# A minibinder against the helical face of a DUF2383 protein

The target, a DUF2383 domain-containing protein from Planctomycetia, presents a chemically mixed face. Bulky aromatic rings stand among glycines and alanines, with serines, threonines and glutamines scattered between them. A binder has to cover this uneven surface without leaving polar groups cut off from both water and hydrogen-bond partners.

Target sequence: MATPHLDTLNGLLRGELAATETYQQALRKVDSEHGALQLAQIRDEHSEAVSLLRKQIREFGGDPETSSGSWGTFAKAIESTAQLFGNGPALTALKQGEETGLSTYESAVQSHELPALTQSLINGVLLPQTRAHIATLERLQSLQHAS

Starting minibinder, 77 residues: MEEIIEKLAEFLKDQRNDFLYELLQRIREKRESGSFSDEEVKRALETLIAFAIFMAEQKGDPESLKEIREIEEELQS

The predicted pose of the binder on its target:
Amino acid sequence: MATPHLDTLNGLLRGELAATETYQQALRKVDSEHGALQLAQIRDEHSEAVSLLRKQIREFGGDPETSSGSWGTFAKAIESTAQLFGNGPALTALKQGEETGLSTYESAVQSHELPALTQSLINGVLLPQTRAHIATLERLQSLQHAS
Amino acid sequence: MEEIIEKLAEFLKDQRNDFLYELLQRIREKRESGSFSDEEVKRALETLIAFAIFMAEQKGDPESLKEIREIEEELQS
């Protein structure tokens, strides 16, 4: 199906799939460290975002994608950053990923080509959650330096 | 390897990507000090290139994407 709205929704879905994978991998590395609860909450919210996007794609008659596509490479790069450089640079990379997602959601809404249902999901849930994730990551960065 | 690092430095300055530029400087420092083996330097550069490819794709910047993929090919050869 060549519906522009479905292409946009699947692009957003790929990003949320990658975010879910990225935070899941990060939790394996920091389960005994500062911030594990906050990272688990962010992972769960990205997983919820996956479910919400899949539901909308199906409601518009599309087939939700099941893989993160090129975002999966980003998730692996985050893991490698933690192994090679430590948790500080990995948190910065996670924040950059969230900022990229924020920009993507903002652009999608500004395009005004999305159905009202999709705009409500992005403005009411996904944008606020993404902003909160960035704020949480900034707090974790500050606590890591203060400790 | 030094030629690849120099190409990445120029690319990242043109992109104004402070995070990746700083990561590159850390790679240089760890290579010069011996803290990273040759394999770890290669993994670190591959990691940096993966971020740069991702960012070029998100921006929709085909010239940047072409340039960073050429650097990737040089690292892999």

All structures and binding effects here are inferred by computation, not observed in experiments.

At the start, binder helix 2 meets target F85 and the stretch from P89 to Q96. Binder helix 3 runs from target L84 past F74 to W71 and T100. Each trial edits the template, meaning the best design so far. Target residues are labelled as such, and all others belong to the binder.

## Along helix 3 and the preceding loop

In trial 1, predicted binding after K59->R remains comparable, so the template stays. Neither side chain at this helix 3 position makes steady contact with the target, and the edit preserves the positive charge.

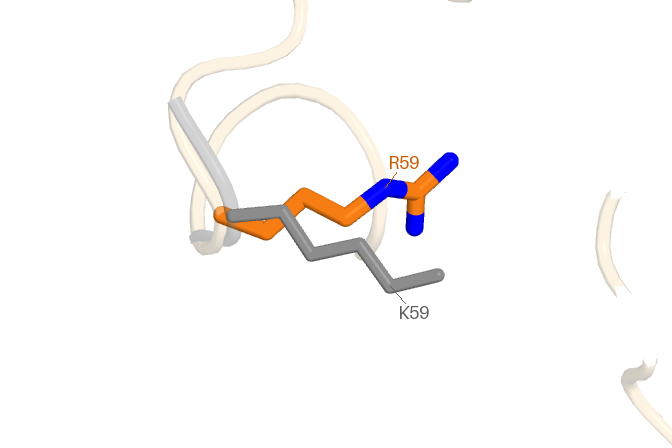
K59->R, with the old side chain gray and the new one orange; target residues, blue in these close-ups, are too distant to appear here. In every panel, a dashed line is a polar contact in that particular model; some don't hold up in repeat predictions, and the text doesn't count them.

Trial 2 combines F36->W, E40->R and Q58->M, and the computed result is tighter binding. Loop residue 36 still covers target L84 and F85, now with a larger ring. On helix 3, R40 rests against target L84, which glutamate only grazed, and M58 reaches target W71 as well as T100. Better nonpolar coverage may outweigh K30 and A44 leaving target F85, though no edit can be credited separately. This variant becomes the template.

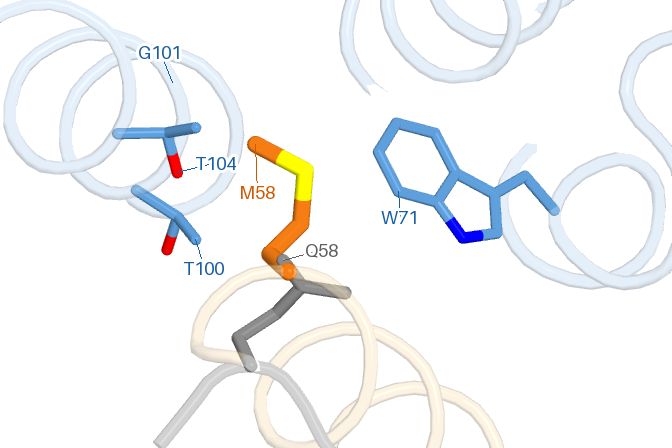
Q58->M beside target W71, T100, G101 and T104.

## The surface around target F74 and A93

The thing to know about trial 3, F51->Y with F54->G, is that it greatly weakens the predicted interaction. On helix 3, Y51 gains hydrogen bonds to target Q96 and the backbone of target A93, but leaves target A77, I78 and T81. Where F54 lay against target W71, F74 and T100, glycine scarcely reaches target F74. The new bonds probably cannot repay the lost packing, and glycine may also loosen the helix.

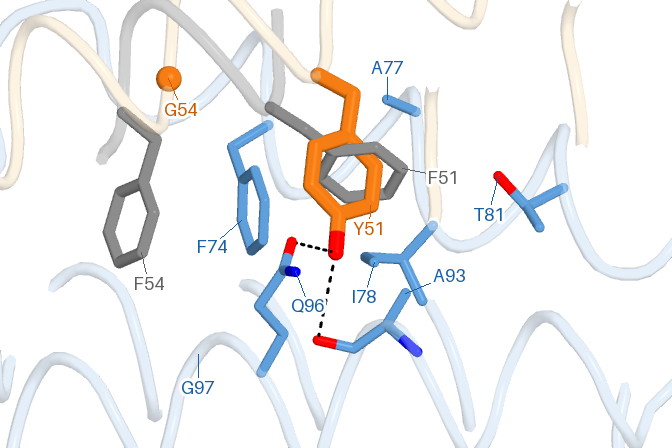
F51->Y and F54->G among target F74, A77, I78, T81, A93 and Q96.

The F19->V variant of trial 4 is likely to bind far less avidly than the template. F19, on helix 2, spreads across target P89, T92, A93 and Q96. The variant cannot be placed reliably on the target, but a reasonable inference is that valine is too short to span this patch.

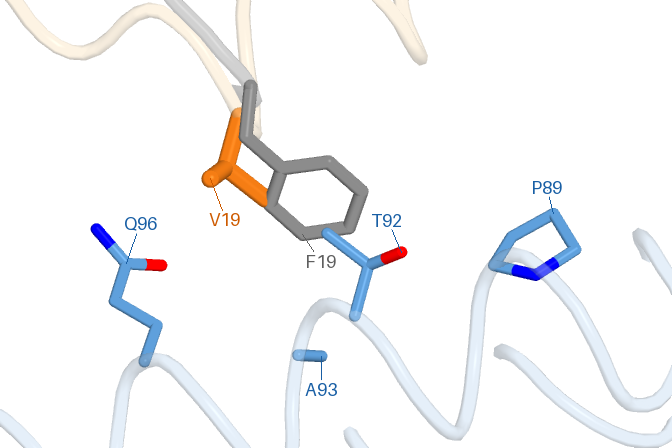
F19->V with target P89, T92, A93 and Q96.

In trial 5, variant F51->I behaves in the model as an improved binder and becomes the template. Phenylalanine touched target F74, A77, I78, T81 and A93, whereas isoleucine keeps only target F74. Meanwhile T47 gains target T81, and M58 loses target W71. These contacts do not explain the gain; perhaps a compact nonpolar side chain lets the helix settle more comfortably.

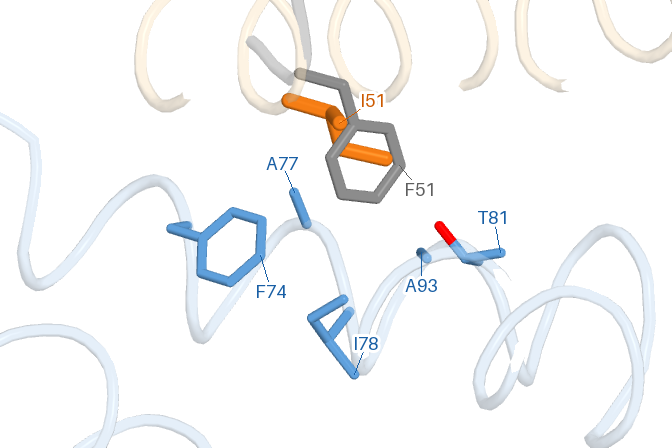
F51->I facing target F74, A77, I78, T81 and A93.

Basically, F54->Y in trial 6 pushes predicted binding neither up nor down. The ring stays against target F74 and also reaches target A18, suggesting that the hydroxyl fits but adds little. The template keeps F54.

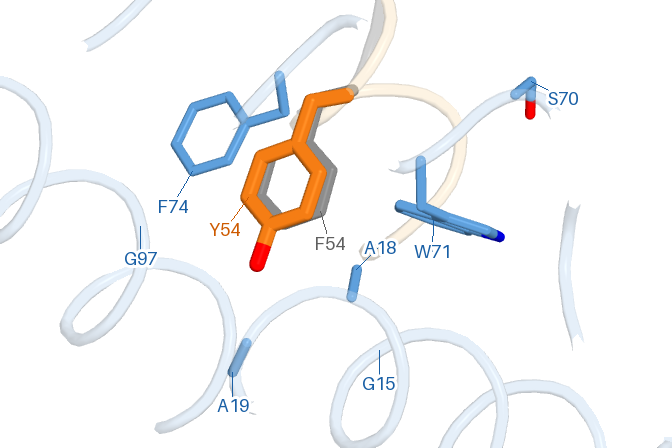
F54->Y near target A18, S70, W71 and F74.

## The patch at target L84 and F85

In trial 7, predicted binding after L23->W, W36->Y and R43->V deteriorates sharply. In the template, L23 on helix 2 touches target F85, W36 covers target L84 and F85, and R43 on helix 3 hydrogen-bonds to target Q83. No trustworthy complex emerges for the variant, so crowding at 23 and loss of that bond are only possible causes.

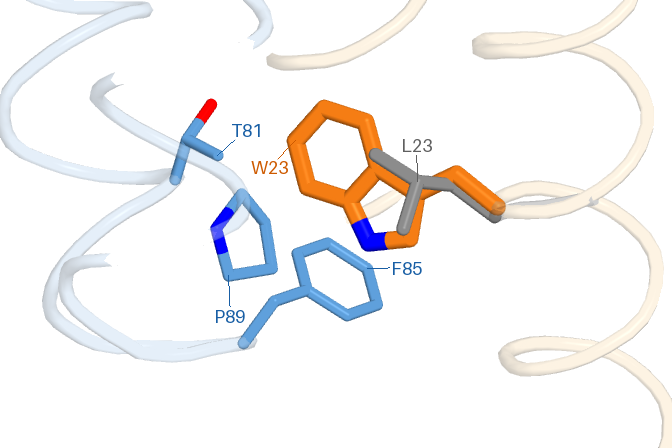
L23->W, with the variant laid onto the template's pose, near target T81, F85 and P89.

For trial 8, with L23->I, R40->S and K59->Q, the computation gives much weaker binding. The original side chains meet target F85, L84 and T100 respectively, K59 having come into contact in this template. The variant's placement is uncertain, which leaves the cause unresolved.

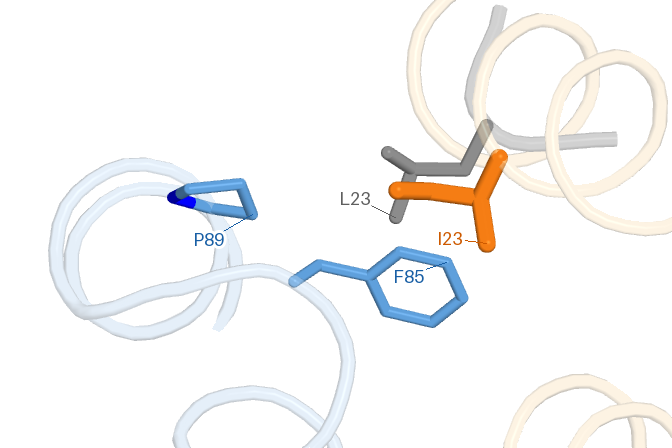
L23->I beside target F85 and P89.

## The region of target S70 and W71

Trial 9 pairs F54->Y with E57->Q, and the thing to know is that this strengthens the modelled interaction. Residue 54 stays on target F74. On helix 3, Q57 keeps glutamate's hydrogen bond to target S70 and adds contact with target W71. Since F54->Y alone was neutral, the gain plausibly comes from Q57, alone or together with Y54: an uncharged amide is easier to bury beside a ring than a carboxylate. Both edits enter the template.

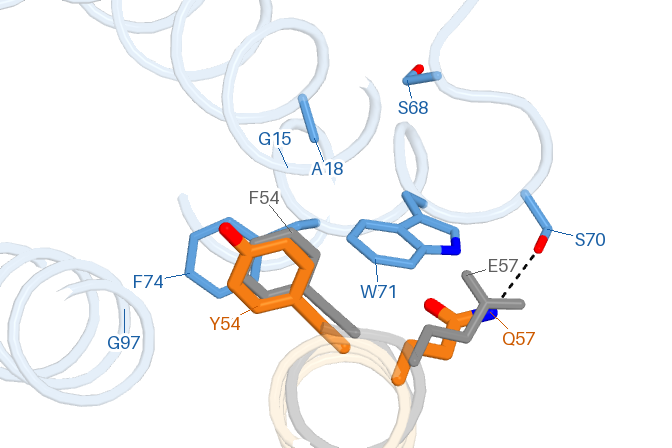
F54->Y and E57->Q with target A18, S70, W71 and F74.

Trial 10's variant, Y54->N with R69->N, is expected to bind much less avidly than the template. N54 still touches target F74, while residue 69, on helix 4, loses a marginal contact with target S70. Elsewhere, R43 leaves target L84 and M58 leaves target G15. Losing the broad ring at 54 seems the likelier cause, but the edits are not separated.

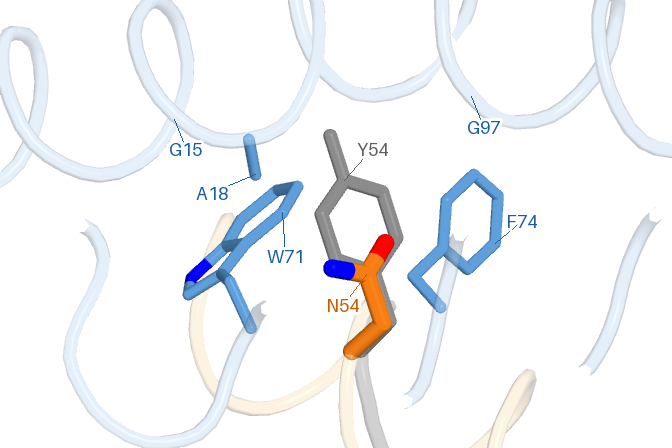
Y54->N near target G15, A18, W71 and F74.

In trial 11, the variant with Y54->F and Q57->M behaves computationally as a severely compromised binder. F54 touches target W71 as well as F74. M57 lies against target S70 without the hydrogen bond and no longer meets target W71, and both M58 and K59 lose contacts. Because the two rings were interchangeable earlier, suspicion falls on removing the amide at 57.

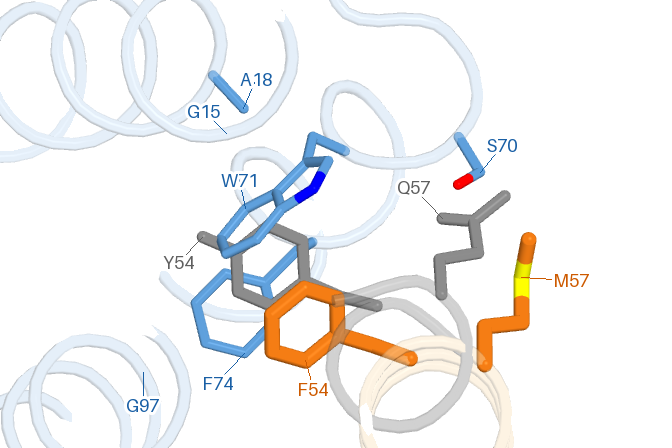
Y54->F and Q57->M beside target S70, W71 and F74.

## Helix 2, the loop and the end of helix 3

Basically, F19->W with M58->G in trial 12 pushes predicted binding steeply downward. W19 gains a hydrogen bond to target Q96 but loses target P89. G58 keeps the backbone hydrogen bond to target T104, while methionine's contacts with target G15, W71, T100 and G101 disappear. Either edit could be responsible, and once again a new hydrogen bond does not rescue the variant.

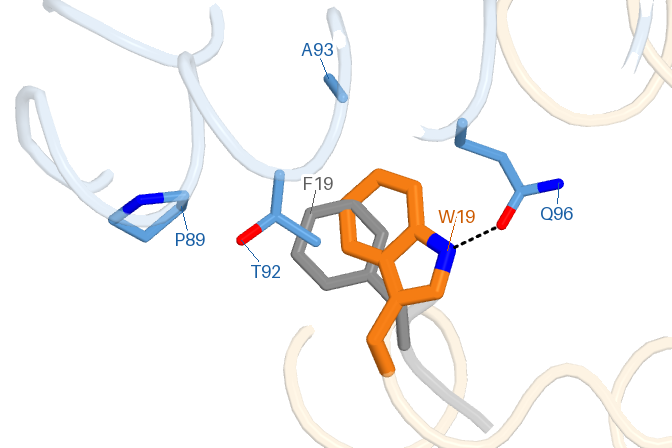
F19->W against target P89, T92, A93 and Q96.

In trial 13, modelled binding after W36->N deteriorates. Tryptophan covered target L84 and F85, whereas asparagine finds no lasting contact. A small polar side chain presumably leaves that greasy patch more exposed to water.

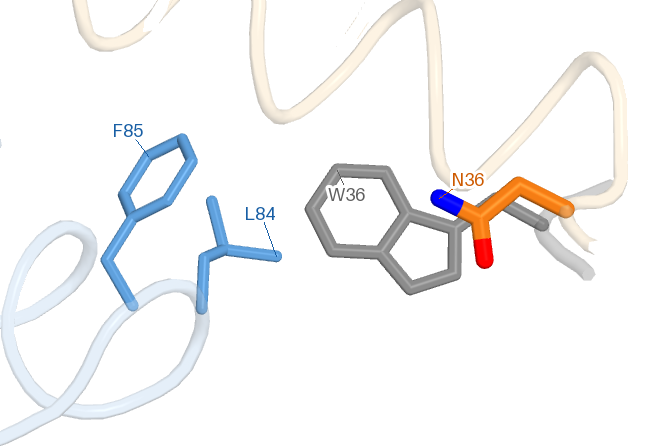
W36->N next to target L84 and F85.

Computed for trial 14, which combines L23->Y, Q57->R and K59->S: far weaker binding. The edits replace the partners of target F85, of target S70 and W71, and of target T100, respectively. Without a dependable bound structure, the loss cannot be traced to any one of them.

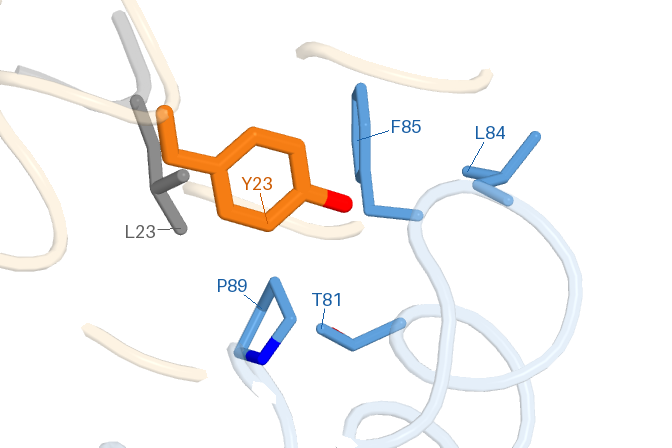
L23->Y among target T81, L84, F85 and P89.

The thing to know about F19->A, trial 15, is that it drastically weakens the predicted interaction. A methyl group replaces the ring that covered target P89, T92, A93 and Q96, and no convincing placement is found. Together with the valine result, this suggests that a large side chain here helps anchor the binder.

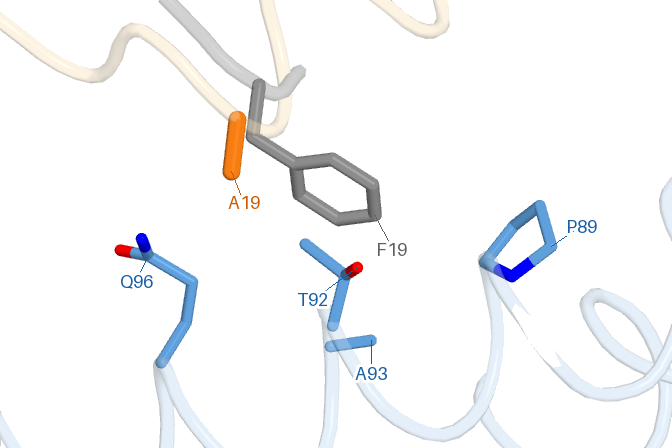
F19->A opposite target P89, T92, A93 and Q96.

## The contact face of helix 3 and its margins

With Y54->N and M55->Q, the variant in trial 16 is predicted to bind far less avidly than the template. N54 retains target F74, and Q55 exchanges methionine's packing against target Q96 for a hydrogen bond. However, loop residue N17 loses its own bond to target Q96, and Q57 leaves target W71. Making this stretch more polar probably sacrifices nonpolar burial for little return.

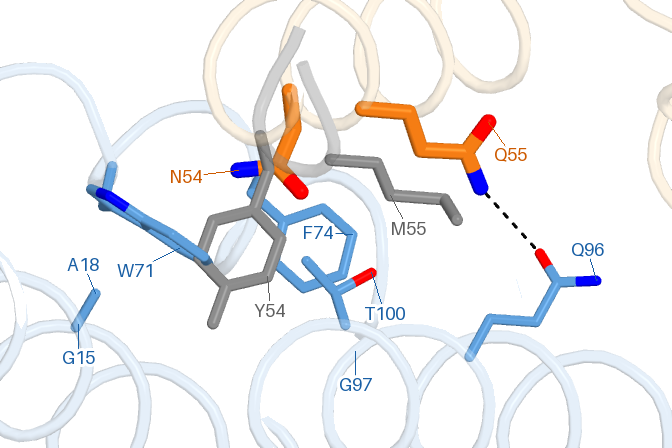
Y54->N and M55->Q with target W71, F74, Q96 and T100.

In trial 17, the variant with R40->K and R69->N behaves in the model as equivalent to the template, which is retained. Lysine meets target L84 as arginine did, probably through a similar hydrocarbon stem. N69 gives up a faint contact with target S70. Other contacts lapse too, including Q57's hydrogen bond to target S70, so that bond alone is unlikely to explain the preference at 57.

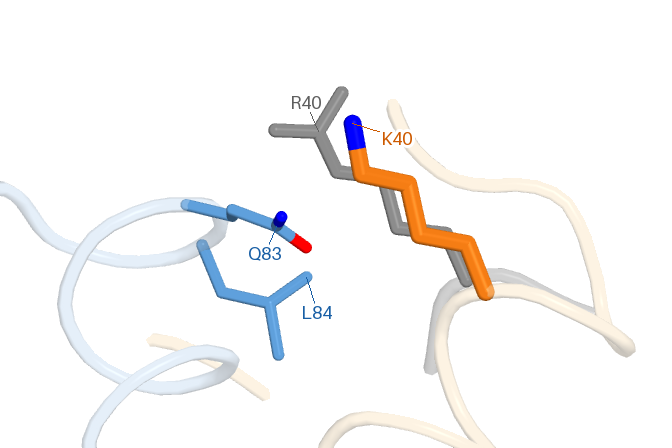
R40->K beside target Q83 and L84.

Basically, L48->E in trial 18 pushes computed binding downward. Leucine only brushes target F85, and glutamate makes no stable contact, so the contacts explain little. A charge may be unwelcome near this nonpolar patch, or it may disturb the binder's own packing.

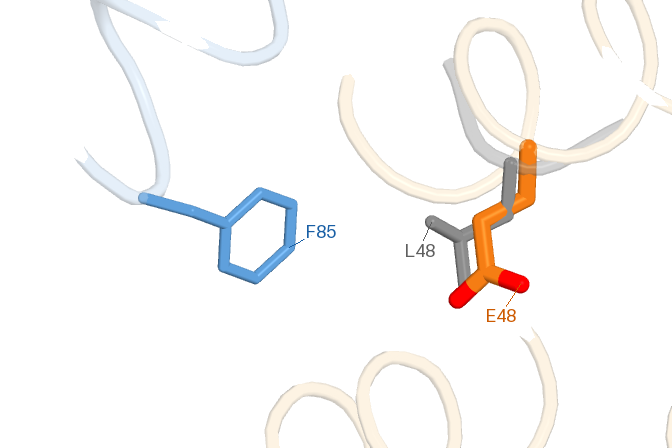
L48->E near target F85.

In trial 19, predicted binding after Y54->L deteriorates greatly. Leucine keeps target F74 and adds target W71, but Q57 loses target W71, and R43 leaves target Q83 and L84. This isolated edit suggests that hydrophobicity is not enough at 54, where a flat ring may help seat the whole helix.

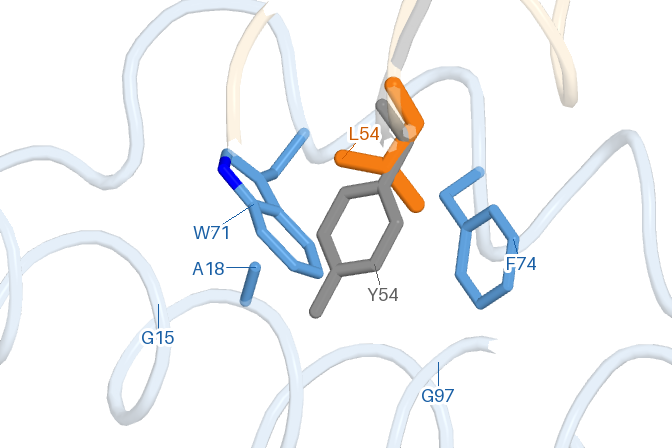
Y54->L among target G15, A18, W71 and F74.

## What this target wants from a binder

The best design overall is the template from trial 9, carrying F36->W, E40->R, F51->I, F54->Y, E57->Q and Q58->M. It is predicted to bind far better than the start, with a confidently modelled interface.

Final sequence: MEEIIEKLAEFLKDQRNDFLYELLQRIREKRESGSWSDERVKRALETLIAIAIYMAQMKGDPESLKEIREIEEELQS

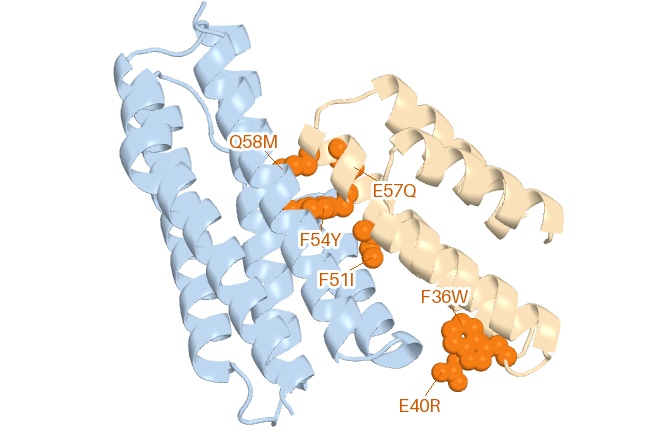
The final complex, with the target pale blue, the binder pale orange and side chains that differ from the start as orange spheres.

The predictions favor aromatic anchors spread across the interface: phenylalanine at 19 over target P89 to Q96, phenylalanine or tyrosine at 54 against target F74, and a large ring such as tryptophan at 36 over target L84 and F85. At 51, they prefer compact isoleucine to phenylalanine.

With less certainty, because these edits came in groups, they favor a neutral amide at 57 beside target S70 and W71, methionine at 58 reaching target W71 and T100, and arginine or lysine at 40 along target L84. L23 is prudent to keep, although it was never changed alone.

The predictions argue against shrinking 19, removing the ring at 36 or 54, and putting a negative charge at 48. They also give no support to trading broad nonpolar contact for an extra hydrogen bond.